The site on this target is a greasy strip with a charged rim. Leucines and isoleucines (Leu107, Leu114, Ile117, Ile106) run along one long target helix, and Ile19 and Ile23 of a second helix extend the patch. Around them sit polar and charged residues: Glu103, Glu109, Gln110, His111, Asn113, Lys121 and Arg123. A binder has to bury the greasy part without stranding the polar groups beside it, and it has to do so with side chains that fit.

The target is a transcriptional regulator from Methanolobus sp., and the chain shown may be only one of its domains.

Target sequence: MQEEPLQKLNEKEYNVVKILQTIKVRRSHALVIVALAGRKELKSSEIEKVTGLCQPEVSNTMRDLRKMDWVSVQKDPFVEQKGRPHNLYKLKYPLKTIIKTLEKQILREQHENLKIIAKLKERT

The binder is an 85-residue minibinder. Its first and third helices make nearly all of the contact, and a loop tyrosine, Tyr24, adds a hydrogen bond to target Glu103.

Starting binder, the first template: QYHSGSDDEELMEAAEALLSGDEYDKEAIIQFIRMAEIALRNAIHAVSNSSSDDSDEEAEEIALMIRILSRMRRNAIILLLLARQ

Both the structures and the outcomes on this page are computed by a model, and nothing here has been measured at the bench. Each round tries one mutation on the current template. The template changes only when the mutant is predicted to be better.

Round one is A15Q. Ala15 is on the binder's first helix, where its small side chain packs on target Leu114. Logged A15Q. Predicted affinity for the target: worsened. The template stays as it is. Gln15 still touches Leu114 and adds Gln110, but neighbouring Leu19 loses its own contact with Gln110. A likely reason is that a longer, polar side chain is a poor match for a spot beside a leucine.

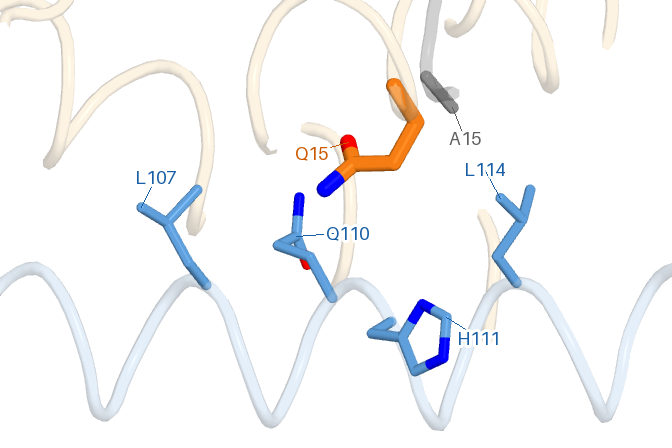
Close-up of A15Q with target residues Leu107, Gln110, His111 and Leu114; the old side chain is gray, the new one orange and the target blue. Each close-up shows one of several predicted models, with close polar atoms joined by dashes; the description keeps to bonds found in a majority of the models.

Next is D8S, near the start of the first helix. Asp8 packs on target Lys121 and forms a salt bridge with it. One would expect the D8S variant, compared with the template, to bind the target just as tightly. The template is kept. Ser8 still rests against Lys121, but the salt bridge is gone. Perhaps a charge pair at the rim, exposed to water, adds little.

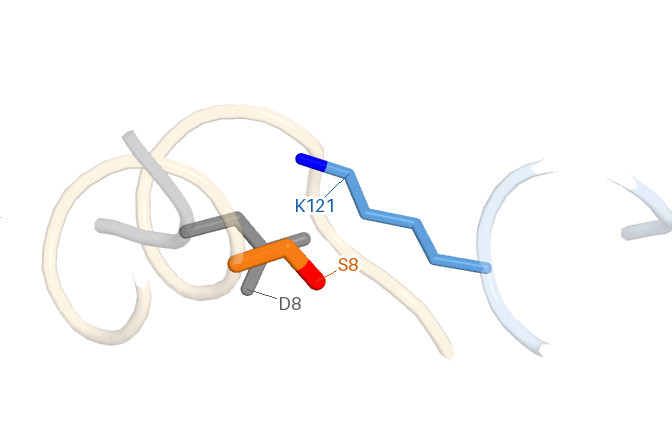
Close-up of D8S beside target Lys121.

I68M is on the third helix. Ile68 packs on target Asn113, Ile116 and Ile117. Variant I68M on the binder; predicted affinity decreased relative to the template, which is unchanged. Met68 keeps the two isoleucines but loses Asn113, and Ile78, further along the helix, loses Ile106. The longer, more flexible methionine probably fills this spot less well.

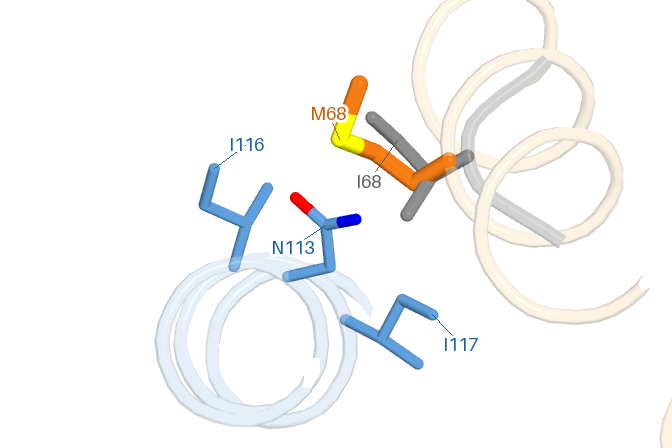
Close-up of I68M with target residues Asn113, Ile116 and Ile117.

E16Q goes back to the first helix. Glu16 only grazes target Leu114. Logged E16Q. Predicted affinity for the target: maintained. The mutation isn't carried forward. Gln16 makes the same glancing contact. Removing a charge that has no partner on the target would be expected to matter little.

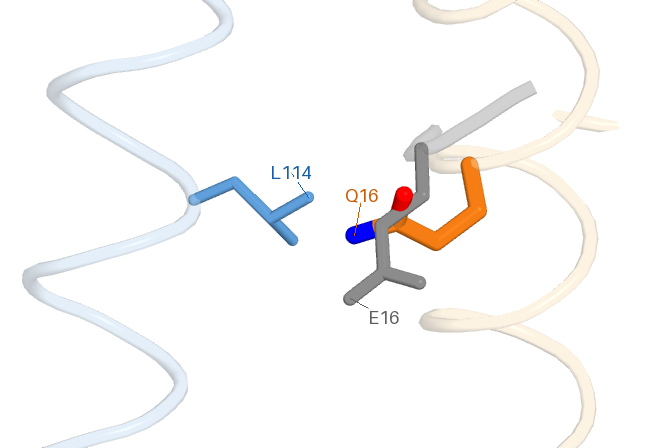
Close-up of E16Q near target Leu114.

Q85I changes the binder's last residue, just past the third helix. Gln85 has only slight contact with target Val16. One would expect the Q85I variant, compared with the template, to bind the target more tightly. It becomes the new template. Ile85 packs on Val16, Ile19, Leu95 and Ile99 of the target. Some contacts nearby rearrange: Leu81 gains Thr22, Ile78 loses it, and Leu82 lets go of Ile19. The likely gain is a greasy side chain in place of a polar one among greasy target residues.

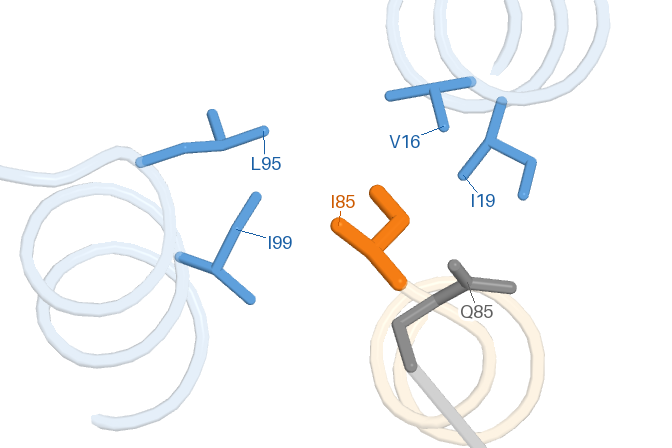
Close-up of Q85I with target residues Val16, Ile19, Leu95 and Ile99.

I29Y is on the second helix, which faces away from most of the site. Ile29 has no steady contact with the target. Variant I29Y on the binder; predicted affinity decreased relative to the template. The Q85I template stands. Tyr29 reaches only the edge of target Gln110. The contacts don't account for the drop, though a bulky ring may disturb the binder's own packing.

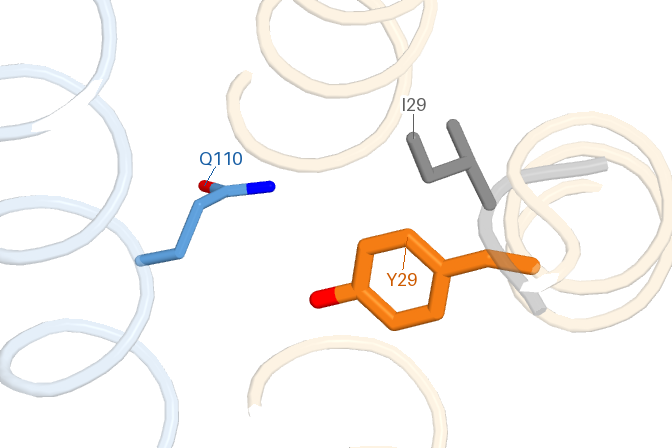
Close-up of I29Y near target Gln110.

L19M sits at the end of the first helix's contact face. Leu19 packs on target Gln110, His111 and Leu114. Logged L19M. Predicted affinity for the target: maintained. The template stays. Met19 touches the same three residues, and the one loss is elsewhere, between Leu81 and Thr22. The two side chains are similar in size and both greasy, so an even result is unsurprising.

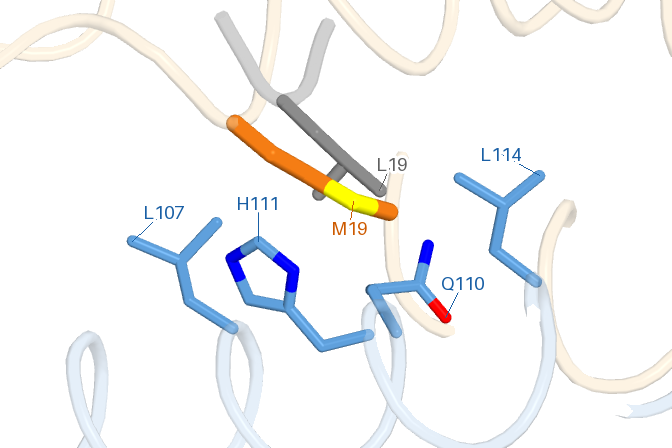
Close-up of L19M with target residues Leu107, Gln110, His111 and Leu114.

M12F is two turns earlier on the same helix, where Met12 packs on target Leu114 and Ala118. One would expect the M12F variant, compared with the template, to bind the target just as tightly. It isn't carried forward. Phe12 keeps both contacts and adds Ile117 and Lys121, while Leu19 loses Leu114. The extra contact and that loss may offset each other.

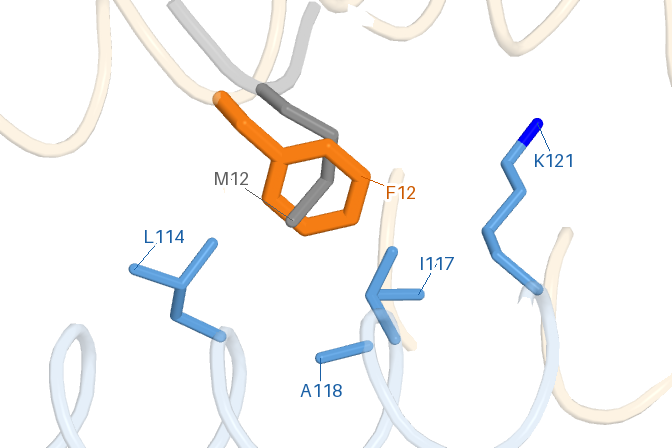
Close-up of M12F with target residues Leu114, Ile117, Ala118 and Lys121.

M72I is in the middle of the third helix. Met72 packs on target Gln110, Asn113 and Leu114, and its backbone hydrogen-bonds to Gln110. Variant M72I on the binder; predicted affinity decreased relative to the template, which is kept. Ile72 holds every one of those contacts, backbone bond included. What changes is nearby: Asn75 loses its hydrogen bond to Gln110, and Leu19 trades Leu114 for Leu107. The shorter, branched side chain may leave the surroundings less well packed.

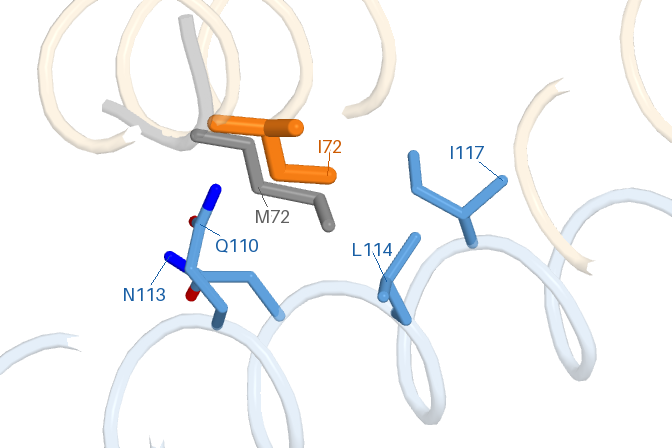
Close-up of M72I with target residues Gln110, Asn113, Leu114 and Ile117.

L18A is on the first helix, beside Leu19. Leu18 has no steady contact with the target. Logged L18A. Predicted affinity for the target: maintained. The template is unchanged. Ala18 makes no steady contact either, and the small shifts at Leu19 and Leu79 leave the outcome level. A residue that doesn't touch the target can often be trimmed without a visible effect on binding, although the binder's own stability is a separate question.

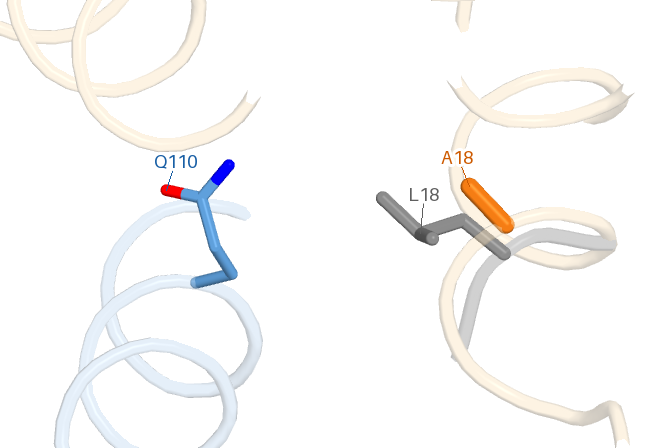
Close-up of L18A near target Gln110.

R74L is on the third helix. Arg74 sits close to target Lys24, positive beside positive. One would expect the R74L variant, compared with the template, to bind the target just as tightly. The template keeps its arginine. Leu74 removes the like charge but finds no steady contact of its own, and binder Arg71 picks up a salt bridge with target Glu109. The repulsion was probably mild, with both side chains free to turn away into water.

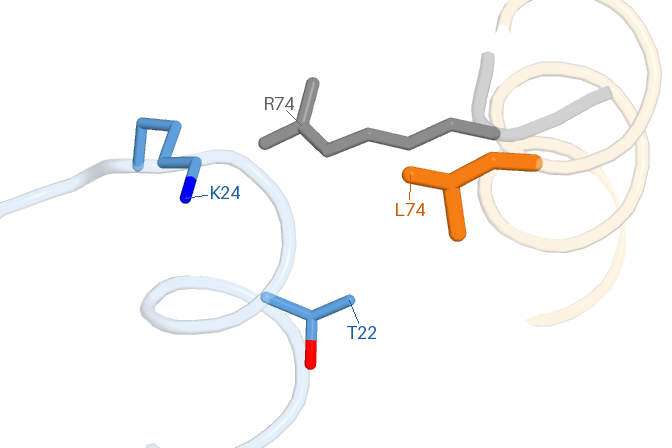
Close-up of R74L with target residues Thr22 and Lys24.

I68H returns to position 68, where Ile68 packs on target Asn113, Ile116 and Ile117. Variant I68H on the binder; predicted affinity matched to the template, which stays. His68 keeps both isoleucines and meets Asn113 through a hydrogen bond. Methionine, which lost Asn113 altogether, came out worse here, so contact with that polar neighbour may be part of what this position needs.

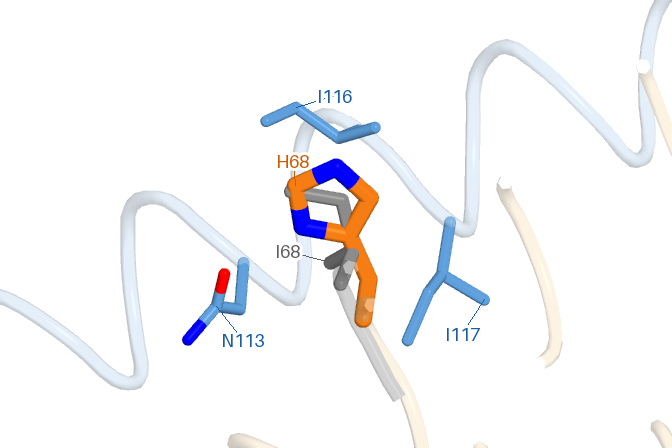
Close-up of I68H with target residues Asn113, Ile116 and Ile117.

A76Q is further along the third helix, where Ala76 just brushes target Gln110. Logged A76Q. Predicted affinity for the target: worsened. The template is kept. Gln76 gains a hydrogen bond to Gln110, and Arg71 gains a salt bridge with Glu109, yet Leu19 loses Leu114 and Leu81 loses Thr22. The new polar contacts probably don't repay the room that a larger side chain takes up.

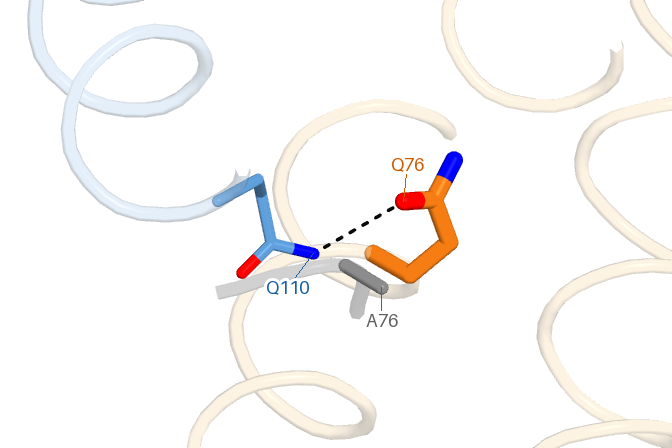
Close-up of A76Q beside target Gln110.

E61A is near the start of the third helix. Glu61 packs on target Leu120 and forms a salt bridge with Arg123. One would expect the E61A variant, compared with the template, to bind the target just as tightly. It isn't carried forward. Ala61 barely reaches Leu120 and Thr124, and the salt bridge is lost, while Met65 gains contact with Lys121. As at position 8, a charge pair on the rim seems to count for little.

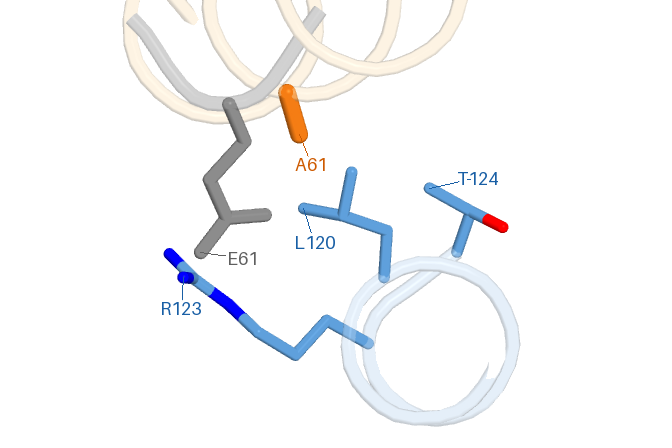
Close-up of E61A with target residues Leu120, Arg123 and Thr124.

E23P is in the loop just before Tyr24. Glu23 has no steady contact with the target. Variant E23P on the binder; predicted affinity decreased relative to the template, which is unchanged. Pro23 packs on target Leu107, and Arg71 gains a salt bridge with Glu109, so the contacts alone would suggest the opposite result. Proline restricts the backbone, which may upset the loop.

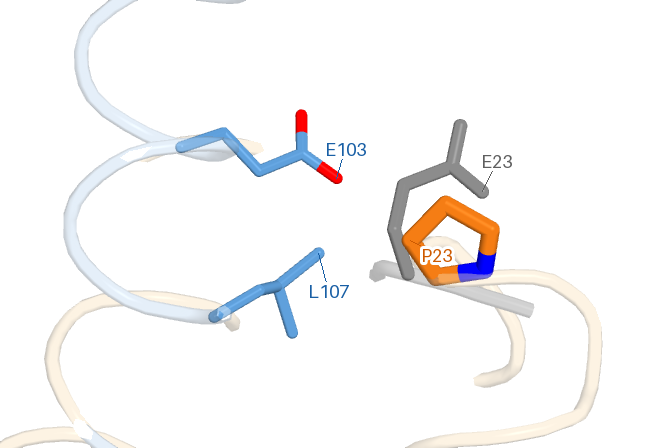
Close-up of E23P with target residues Glu103 and Leu107.

L64E is on the third helix, where Leu64 packs on target Leu120. Logged L64E. Predicted affinity for the target: maintained. The template stays. Glu64 hardly meets Leu120, and Met12 loses Ala118, while Arg74 gains a hydrogen bond to the backbone of Thr22. The greasy contact at this end of the site is probably a minor one.

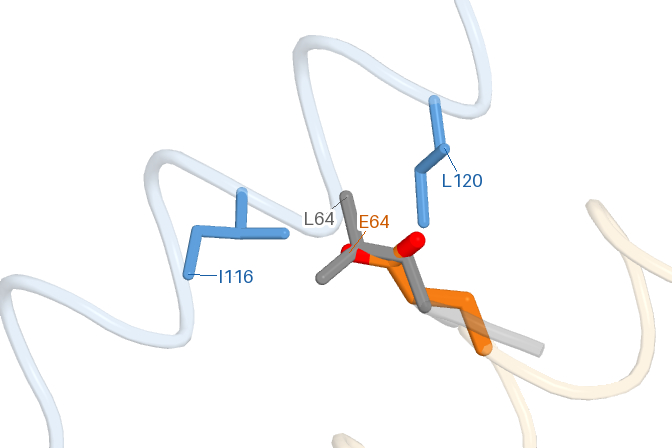
Close-up of L64E with target residues Ile116 and Leu120.

Y2F is in the flexible start of the chain. Tyr2 has no steady contact with the target. One would expect the Y2F variant, compared with the template, to bind the target just as tightly. It isn't carried forward. Phe2 packs on target Lys121, but a single contact from a loose tail may be worth little.

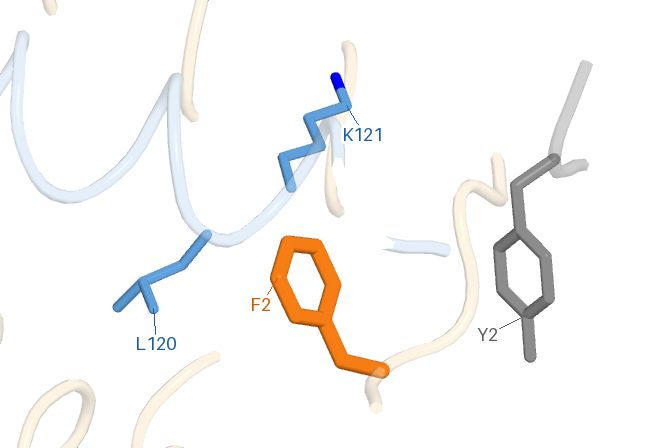
Close-up of Y2F with target residues Leu120 and Lys121, the old binder laid onto the new pose.

I78F is near the end of the third helix. In the current template, Ile78 packs on target Ile23 and Ile106. Variant I78F on the binder; predicted affinity increased relative to the template. It becomes the new template. Phe78 packs on Ile19, Thr22, Ile23 and Ile106, and Arg74 now lies against Thr22 and Lys24. Leu79, Leu81 and Ile85 each give up one contact. The larger aromatic side chain probably covers more of the greasy surface between the two target helices.

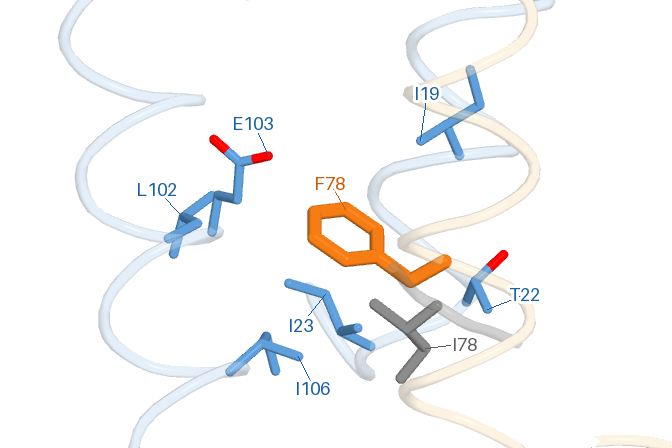
Close-up of I78F with target residues Ile19, Thr22, Ile23, Leu102, Glu103 and Ile106.

The best design overall is therefore the starting binder with Q85I + I78F. It is predicted to be far better than the start, and the model is confident of its interface.

Final binder: QYHSGSDDEELMEAAEALLSGDEYDKEAIIQFIRMAEIALRNAIHAVSNSSSDDSDEEAEEIALMIRILSRMRRNAIFLLLLARI

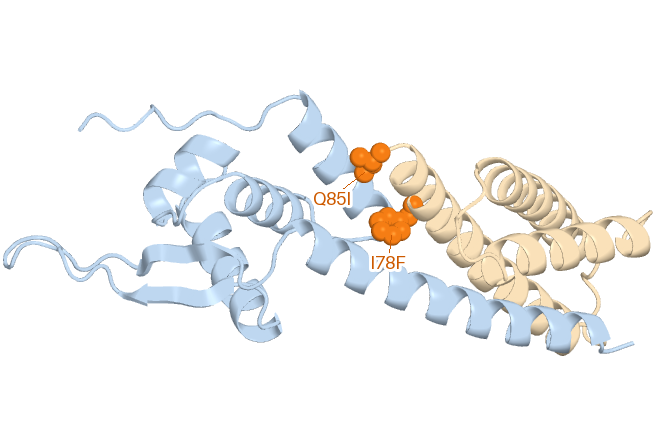
The whole final complex, with the target pale blue, the binder pale orange and the side chains that differ from the start shown as orange spheres.

What this target wants, as far as the predictions go, is greasy bulk at the far end of the binder's third helix. Position 78 favors phenylalanine over isoleucine, and position 85 favors isoleucine over glutamine; both face the patch around target Ile19. In the middle of that helix, Met72 is preferred to isoleucine, and position 68 accepts isoleucine or histidine but not methionine. On the first helix, positions 12 and 19 need a sizeable greasy side chain, though the exact one seems flexible. Positions 15 and 76 favor a small alanine, and glutamine is predicted to cost affinity at both, even where it gains a hydrogen bond.

The rim is more forgiving. Losing the salt bridges at positions 8 and 61, or the greasy contact at 64, leaves the prediction level, so these are poor places to look for large gains. The predictions also advise against a bulky ring at position 29 and proline at 23, although the contacts don't explain why. Finally, a new contact is not a gain in itself: several mutants add one and are still predicted to be no better, or worse.